The starting design is an antibody Fv, modelled against a helical face of a Xanthomonas protein containing a lysozyme inhibitor LprI-like N-terminal domain. All structures and binding effects here are computed predictions, with nothing measured in a laboratory.

Target sequence: MKRNTMLALVVVLGGLPALAHAQDCEEGATTAAQVRNCLSGKDDALLDKAYAETLRRARTQDATLAPKLSLAQASWLKFAQDSCEYTVASSTLQTNSNDARLMCMQTFIQARIRVLNGYQRALEQER

Starting design: VH: EVKLVESGGDLVKPGGSLKLSCAASGFDFDDYISSWVRQTPDKRLEWVATINQVGDIKYYPDSVKGRFTISRDNAKNTLYLQIDSLKSEDTAIYFCARERFRGYLDYWGQGTSVTVSS VL: DIVMTQSPATLSVTPGDRVSLSCRASQTSSANAHWYQQKSHESPRLLIKFTSQRVSGIPSRFSGSGSGSDFTLSINSVEPEDVGVYYCQNSSWGGLTFGGGTKLEIK

Predicted structure:
């Protein structure tokens, strides 16, 4: 069995016009789930966009960089998922474990967006 | 509007080859992972191939590895699936699908039918 | 590899019933399920992603829940248009894995 069993690719949608994504997730919501879905959607879009842009820049600069970034992204997703399973399993709080998992993943996603944005800036500076 | 249109399905004999195409429109095709999923006559869904945005990483289940080749042409907004050494168990409707964050398929084409029969 | 097991295979209901469709993963890693609906002669349509997140445009009568390896798609009040086959799906090291489907039909 090959090591390529995890498929965890992400596509960046961040930076879209503010009209579609400018709403405070708390202002139109009537449930906590609506707020969580709204916040998760914004972070998902930003991660998708950051990764796709970084991947394109890496490939343009040096074709050998894109496979390395793809591997790093897959490894990051596995690490984030396993870390969040530990967080949920070790929690003593009486919370919905799916909600806790979603919140945990959102934290990792936000941090990954910062890392990917840093990769993009490094690629620009070599110009 | 996001649109995926498969083509190239046909009636073929065992041992033959076939190339499927999927034309994408209404979105930035090269921002997204793309996958092929087939539906066998018993209505089961089976993933058969995935390719990343730039085409440098490809994944297949063991059941099709070595016979199926996924590829993409981002300049033409087109996804491909080359199917070689066709077997009767490859009879299915083949869908292309747009893959999003963490492996869910948010848009599917209408499918193209492949029948492998002697 | 993760196996996704769906039950029941067929569910016959009356319009207005509350129903639950079950999906169990063989392992607890990657503890998420995505849900698809396939109506007759159509392609699958994504309903729920990441266990509980309803996709934009999906009616509010659909909801998802789950923990560990057990996932549930719930339809609060079934409508005749909900007839079709429902698939759960997980993505993990083995790629994309689908359940065998639950056929929902009206009595």
């Amino acid at each position: 069995m090959k090591r390529n069993t995890m498929l965890a690719l992400v596509v960046v949608l961040g930076g879209l016009p503010a009209l579609a994504h400018a709403q405070d997730c708390e202002e139109g919501a009537t449930t906590a789930a609506q707020v969580r879905n709204c916040l998760s959607g914004k972070d998902d879009a930003l991660l998708d966009k950051a990764y796709a842009e970084t991947l394109r820049r890496a490939r343009t600069q040096d074709a050998t960089l894109a496979p390395k970034l793809s591997l790093a992204q897959a490894s990051w997703l596995k690490f984030a998922q396993d870390s969040c399973e530990y967080t949920v399993a070790s929690s003593t709080l009486q919370t919905n474990s799916n909600d806790a998992r979603l919140m945990c993943m959102q934290t990792f996603i936000q941090a990954r967006i910062r890392v990917l944005n840093g990769y993009q800036r490094a690629l620009e500076q070599e110009r | 509007e996001v649109k995926l249109v498969e083509s190239g399905g046909d009636l073929v004999k065992p041992g033959g080859s076939l190339k499927l195409s999927c034309a994408a429109s209404g979105f930035d095709f090269d921002d997204y992972i793309s996958s092929w999923v087939r539906q066998t006559p018993d209505k089961r869904l089976e993933w058969v191939a995935t390719i990343n945005q730039v085409g440098d990483i490809k994944y297949y289940p063991d059941s099709v590895k070595g016979r199926f080749t996924i590829s993409r042409d981002n300049a033409k907004n087109t996804l491909y699936l080359q199917i070689d050494s066709l077997k009767s168990e490859d009879t299915a409707i083949y869908f292309c699908a747009r893959e999003r964050f963490r492996g869910y398929l948010d848009y599917w084409g209408q499918g193209t039918s492949v029948t492998v029969s002697s | 590899d993760i196996v996704m097991t769906q039950s029941p295979a067929t569910l016959s209901v009356t319009p207005g019933d509350r129903v639950s469709l079950s999906c169990r993963a063989s392992q607890t890693s990657s503890a998420n399920a995505h849900w698809y609906q396939q109506k007759s002669h159509e392609s699958p349509r994504l309903l729920i992603k990441f266990t509980s997140q309803r996709v934009s445009g999906i009616p509010s009568r659909f909801s998802g829940s789950g923990s560990g390896s057990d996932f549930t798609l719930s339809i609060n009040s079934v409508e005749p248009e909900d007839v079709g086959v429902y698939y759960c799906q997980n993505s993990s090291w083995g790629g994309l894995t689908f359940g065998g489907g639950t056929k929902l039909e009206i009595k």

Numbering is sequential along each chain. Heavy-chain Asp31 and Arg100 form salt bridges with target Arg56 and Asp48, while heavy-chain Gln53 and Val54 rest on target Leu55. The light-chain CDR-L2 loop meets target Asn37, Ser40 and Asn98, and light-chain Trp93 lies against target Lys78. Each mutant is built from and compared with the incumbent, the best design so far.

What happens when heavy-chain p.Arg102Tyr is paired with light-chain p.Ala31Gly? The pair is predicted to be very harmful. The arginine, in CDR-H3, only grazes target Leu77 and Met105, and the CDR-L1 alanine has no steady contact, yet the mutant cannot be placed with confidence. Lost charge or a looser loop could be responsible, but the changes cannot be separated.

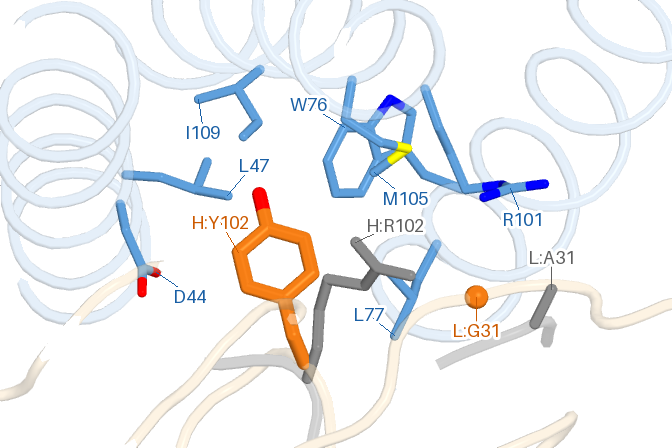
Heavy-chain p.Arg102Tyr and light-chain p.Ala31Gly, with old side chains in gray, new ones in orange and target residues, including Leu77 and Met105, in blue. Each close-up shows one of several predicted models, with close polar atoms joined by dashes; the discussion ignores those that don't recur across predictions.

How does heavy-chain p.Gln53Trp fare in CDR-H2? It is predicted to be severely harmful. The glutamine lies against target Leu55, whereas tryptophan leaves no reliable binding arrangement. A large ring can suit a leucine neighbour, but this one may be too bulky for the space.

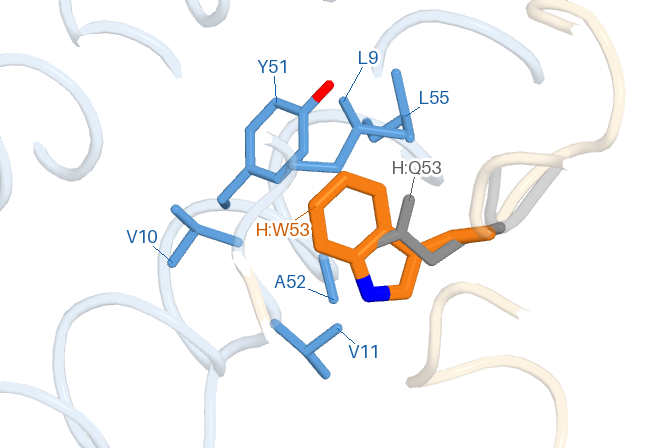
Heavy-chain p.Gln53Trp laid onto the earlier pose, with target Tyr51, Ala52 and Leu55.

What does heavy-chain p.Arg100Trp do in CDR-H3? The prediction is that it is very harmful. Arginine forms a salt bridge with target Asp48, which neutral tryptophan cannot do, and the model no longer settles on a pose. That charge pair probably helps anchor the loop.

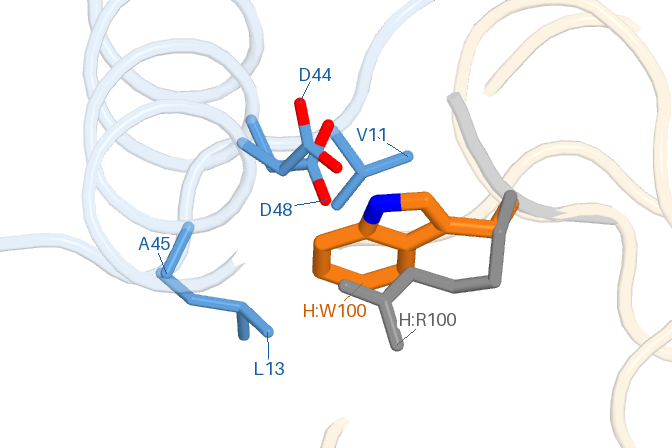
Heavy-chain p.Arg100Trp laid onto the earlier pose, with target Asp44, Ala45 and Asp48.

What about heavy-chain p.Asp31Glu with light-chain p.Ser92Val? Together they are predicted to be harmful. The longer CDR-H1 acid pairs with target Arg59 instead of Arg56, while light-chain position 92 has no steady contact either way. The binder shifts, bringing light-chain Phe50 onto target Asp44, but heavy-chain Val54 loses its packing and backbone hydrogen bond with target Arg59, and light-chain Thr51 leaves target Asn98. The shift seems to cost more than it gains.

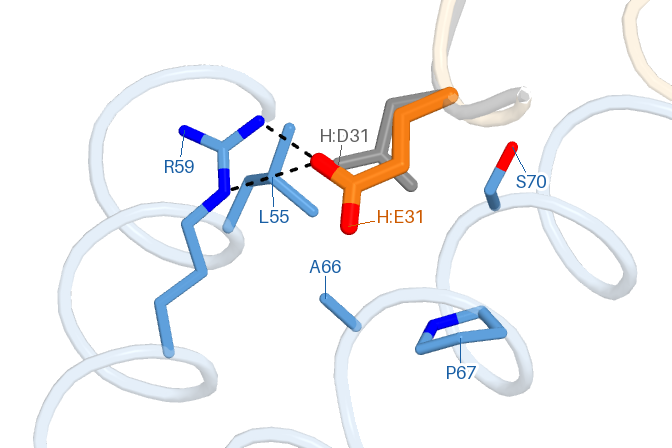
Heavy-chain p.Asp31Glu, with the old binder laid onto the new pose near target Leu55 and Arg59.

How does heavy-chain p.Arg102Asp turn out? It is predicted to be highly harmful. The arginine's faint contact with target Leu77 and Met105 gives way to an uncertain pose. Those contacts explain little, though an acid may be unwelcome near a surface bearing target Asp44 and Asp48.

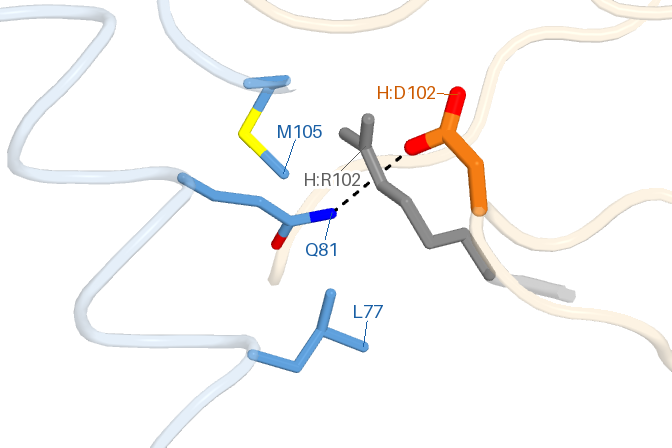
Heavy-chain p.Arg102Asp with target Leu77, Gln81 and Met105.

What follows from heavy-chain p.Tyr32Asn and p.Asn52Ser? This mutant is predicted to be harmful. The CDR-H1 tyrosine has no steady contact, and the CDR-H2 asparagine just brushes target Leu55 and Ser70. With both made smaller, no dependable pose emerges, and the old contacts do not say why.

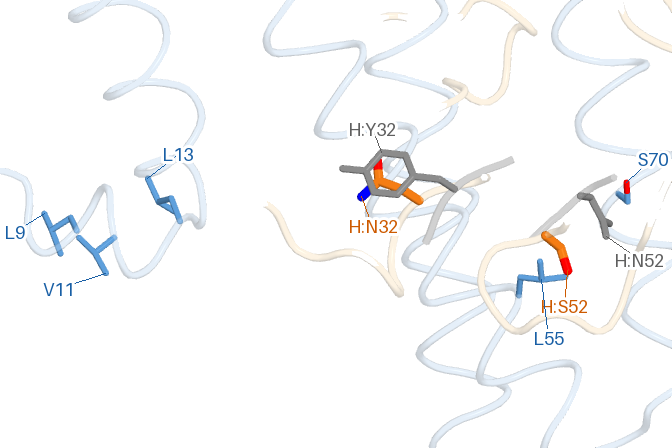
Heavy-chain p.Tyr32Asn and p.Asn52Ser with target Leu55 and Ser70.

What comes of heavy-chain p.Ile33Leu with p.Gln53Glu? The combination is predicted to be harmless, with no clear gain. Position 33 makes no steady contact before or after. The glutamate keeps glutamine's contact with target Leu55, leans on target Tyr51, and hydrogen-bonds to that tyrosine and target Ser70. The pose is different, however, so these contacts are not simply additions to the old interface.

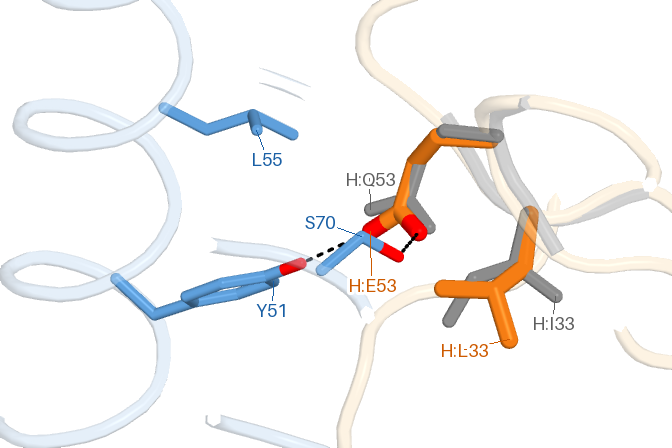
Heavy-chain p.Gln53Glu and p.Ile33Leu, with the old binder laid onto the new pose beside target Tyr51, Leu55 and Ser70.

Where does heavy-chain p.Arg102Trp lead? It is predicted to be very harmful. Tryptophan might suit the hydrophobic target Leu77 and Met105 that arginine skims, but no trustworthy pose results. All three replacements here remove the positive charge and the long, flexible side chain, suggesting that one or both matter.

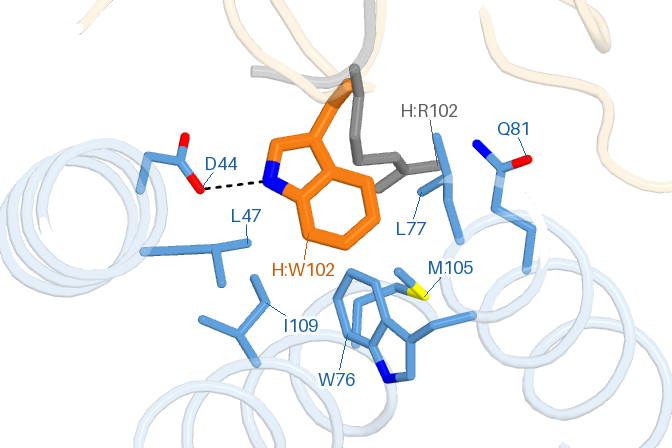
Heavy-chain p.Arg102Trp with target Asp44, Leu47, Leu77 and Met105.

What is the effect of light-chain p.Gln53Arg in CDR-L2? It is predicted to be harmless and leaves the design about level. Arginine keeps the hydrogen bond to target Ser40 and trades packing on target Asn37 for packing on target Ser40 and Leu102, plus a salt bridge to target Asp44. Heavy-chain Phe101 also meets target Trp76. The new charge pair may only repay the cost of shedding water.

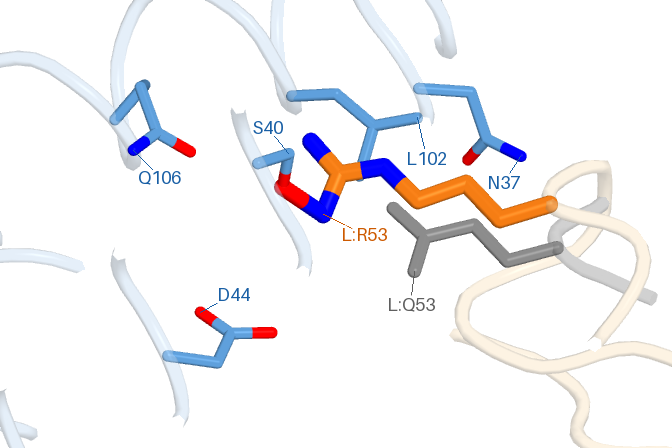
Light-chain p.Gln53Arg with target Asn37, Ser40, Asp44 and Leu102.

And heavy-chain p.Tyr59Phe? This change is predicted to be harmless, without being an advance. Neither ring makes steady target contact from this CDR-H2 position, so the hydroxyl appears dispensable at this stage. Elsewhere, heavy-chain Asp31 comes to rest on target Ala52.

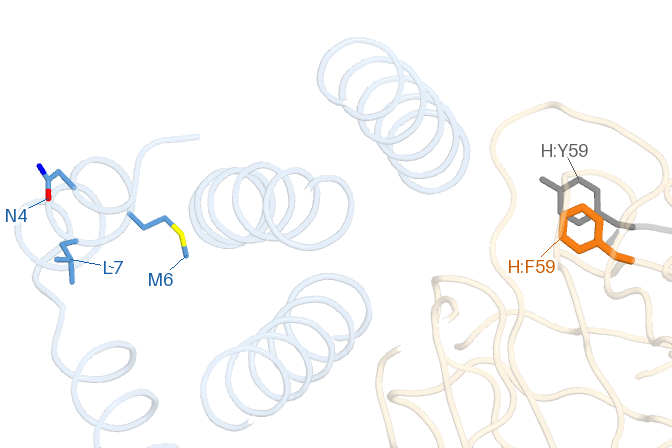
Heavy-chain p.Tyr59Phe with target Asn4, Met6 and Leu7.

How do heavy-chain p.Gln53Asn and light-chain p.Ala31Met do together? They are predicted to be harmless, and the starting design remains the incumbent. The shorter amide still touches target Leu55, and methionine just reaches target Arg101, where alanine had no steady partner. Heavy-chain Asp31 picks up target Ala52, and light-chain Phe50 picks up target Asp44. Heavy-chain position 53 seems to accept modest polar side chains.

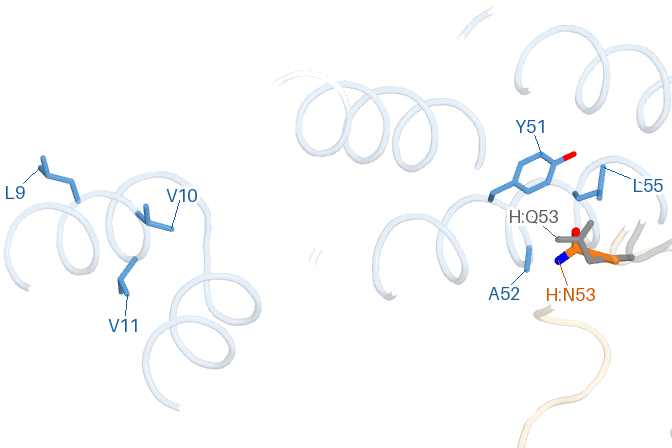
Heavy-chain p.Gln53Asn with target Tyr51, Ala52 and Leu55.

What results from heavy-chain p.Ile57Leu with light-chain p.Asn32Phe? The pair is predicted to be helpful, and both changes are carried forward. In CDR-H2, leucine rests on target Ser70, which isoleucine only skimmed. In CDR-L1, an asparagine that brushed target Asn98 becomes a ring lying against target Arg101 and Leu102. Light-chain Phe50 also gains target Leu102, and heavy-chain Phe101 gains target Trp76. Closer nonpolar packing is a plausible reason, though neither change can be credited alone.

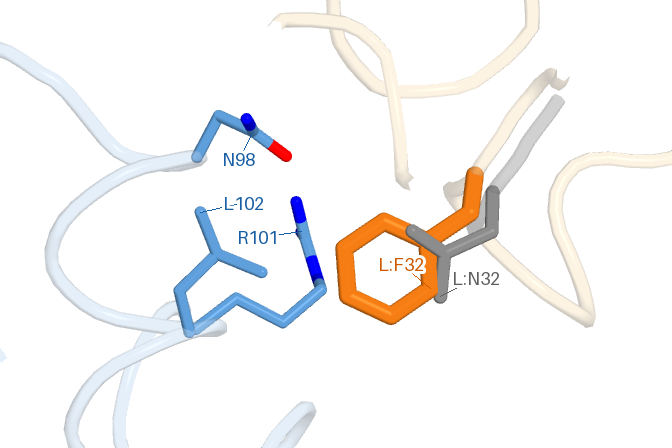
Light-chain p.Asn32Phe with target Asn98, Arg101 and Leu102.

What does heavy-chain p.Asn52Asp bring? It is predicted to be helpful and joins the incumbent. The asparagine by now hydrogen-bonds to target Ser70, whereas aspartate only grazes target Leu55, and light-chain Ala31 loses touch with target Arg101. However, heavy-chain Asp56 gains packing and a salt bridge with target Arg59. The benefit may therefore be indirect, arising from how CDR-H2 sits.

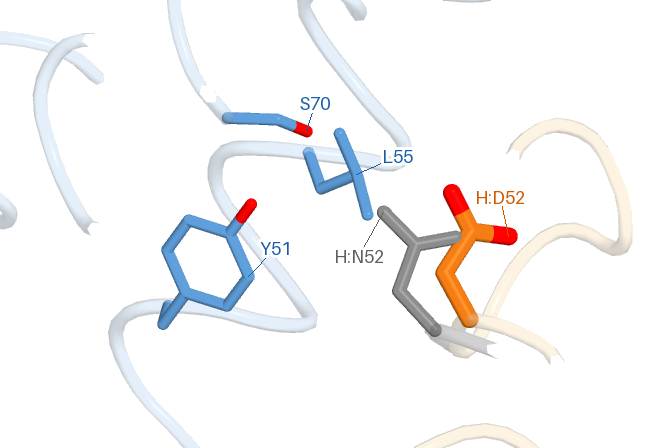
Heavy-chain p.Asn52Asp with target Tyr51, Leu55 and Ser70.

What if heavy-chain p.Asp52Pro accompanies light-chain p.Phe50Gly? The predicted effect is severely harmful. Proline loses the faint contact with target Leu55. Glycine only skims target Asn98 and Leu102, where phenylalanine had a backbone hydrogen bond and packing, respectively. Heavy-chain Asp56 and Phe101 find new contacts, but heavy-chain Asp28 loses its salt bridge to target Lys49, and heavy-chain Asp30 and Val54 lose contacts with target Arg56. Either a constrained loop or the missing ring could be to blame.

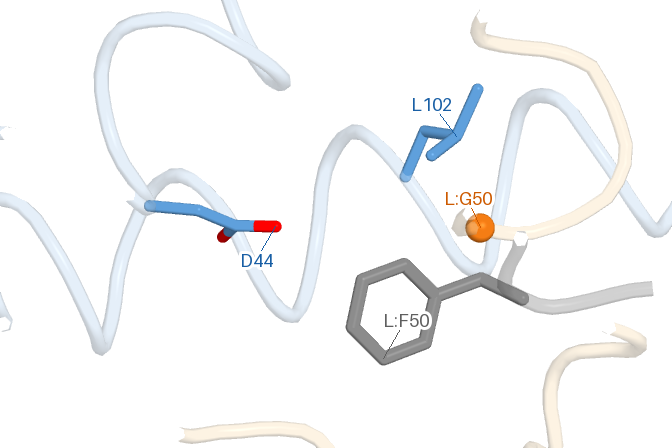
Light-chain p.Phe50Gly with target Asp44 and Leu102.

How does heavy-chain p.Phe101Ile perform in CDR-H3? The prediction is that it is helpful, and the mutant becomes the incumbent. The backbone hydrogen bond to target Asp48 persists, while packing moves from target Gln73 and Leu77 to target Leu47, Asp48 and Tyr51. Heavy-chain Asp52, Gln53 and Leu57 settle against target Leu55, Ala52 and Ala66, respectively, although heavy-chain Asp28 parts from target Lys49. A compact aliphatic side chain apparently seats better here than a ring.

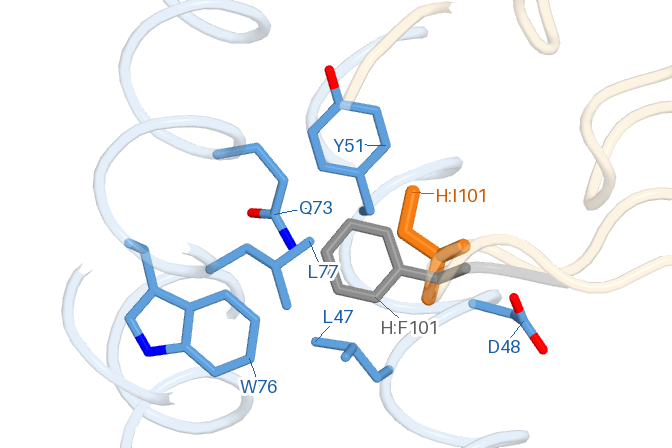
Heavy-chain p.Phe101Ile with target Leu47, Asp48, Tyr51, Gln73 and Leu77.

What about heavy-chain p.Ile101Leu? It is predicted to be harmless but no better, so isoleucine stays. Leucine keeps the backbone hydrogen bond and the packing on target Leu47, Asp48 and Tyr51, and adds target Gln73. Size and hydrophobicity seem to matter more than where the side chain branches.

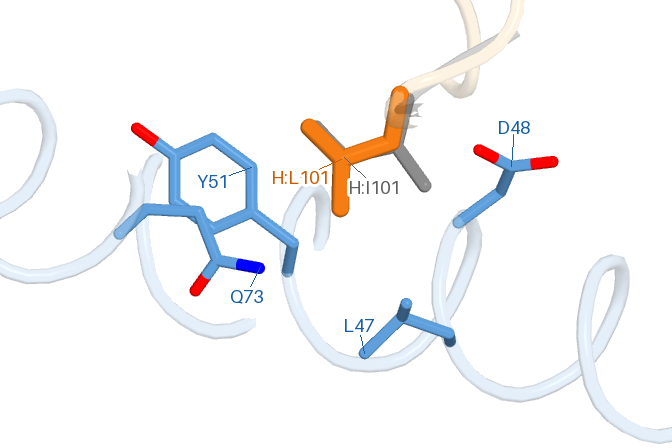
Heavy-chain p.Ile101Leu with target Leu47, Asp48, Tyr51 and Gln73.

What does heavy-chain p.Tyr104Arg do in CDR-H3? This change is predicted to be harmful. Arginine forms a salt bridge with target Asp44, which tyrosine only brushed, and heavy-chain Asp28, Asp31 and Ile101 gain contacts. But heavy-chain Asp52 leaves target Leu55, and heavy-chain Leu57 leaves target Ala66 and Pro67. In the incumbent, heavy-chain Arg102 already pairs with target Asp44, so another arginine may add little while unsettling CDR-H2.

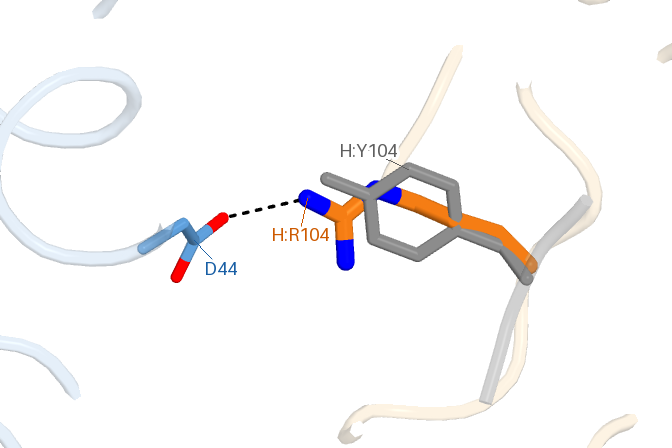
Heavy-chain p.Tyr104Arg with target Asp44.

The best design overall carries heavy-chain p.Asn52Asp, p.Ile57Leu and p.Phe101Ile with light-chain p.Asn32Phe. It is predicted to be far better than the start, and its interface is modelled with confidence.

Final design: VH: EVKLVESGGDLVKPGGSLKLSCAASGFDFDDYISSWVRQTPDKRLEWVATIDQVGDLKYYPDSVKGRFTISRDNAKNTLYLQIDSLKSEDTAIYFCARERIRGYLDYWGQGTSVTVSS VL: DIVMTQSPATLSVTPGDRVSLSCRASQTSSAFAHWYQQKSHESPRLLIKFTSQRVSGIPSRFSGSGSGSDFTLSINSVEPEDVGVYYCQNSSWGGLTFGGGTKLEIK

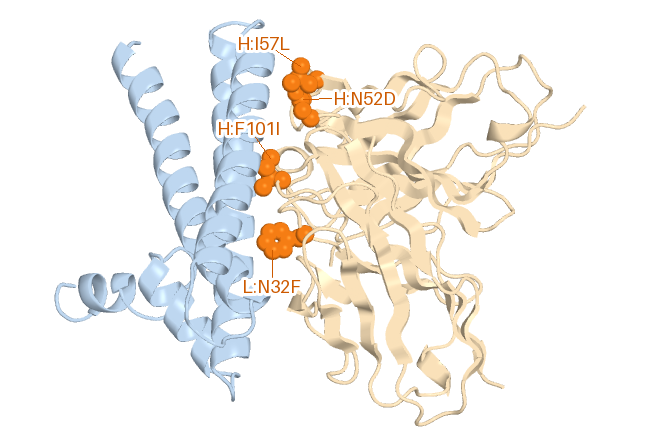
The whole final complex, with the target in pale blue, the binder in pale orange and side chains that differ from the start as orange spheres.

The predictions favor a binder that matches this target's charges. Heavy-chain Arg100 and Arg102 meet target Asp48 and Asp44, while heavy-chain Asp30, Asp31 and Asp56 serve the basic stretch of target Lys49, Arg56 and Arg59. Aspartate is preferred to asparagine at heavy-chain position 52.

They also favor well-sized packing residues: isoleucine or leucine at heavy-chain 101 against target Leu47 and Tyr51, and a modest polar residue at heavy-chain 53 beside Val54, both on target Leu55. Heavy-chain Leu57 on target Ala66 and Pro67 and light-chain Phe32 on target Arg101, Leu102 and Met105 are favored as a pair. Light-chain Phe50 and its CDR-L2 neighbours hold target Asn98 and Leu102, and light-chain Trp93 now lies against target Tyr51, Ser70, Gln73 and Ala74.

The predictions argue against replacing either CDR-H3 arginine, putting tryptophan at heavy-chain 53 or arginine at heavy-chain 104, and combining proline at heavy-chain 52 with glycine at light-chain 50. A new salt bridge is not enough by itself, especially when existing packing is lost to make it.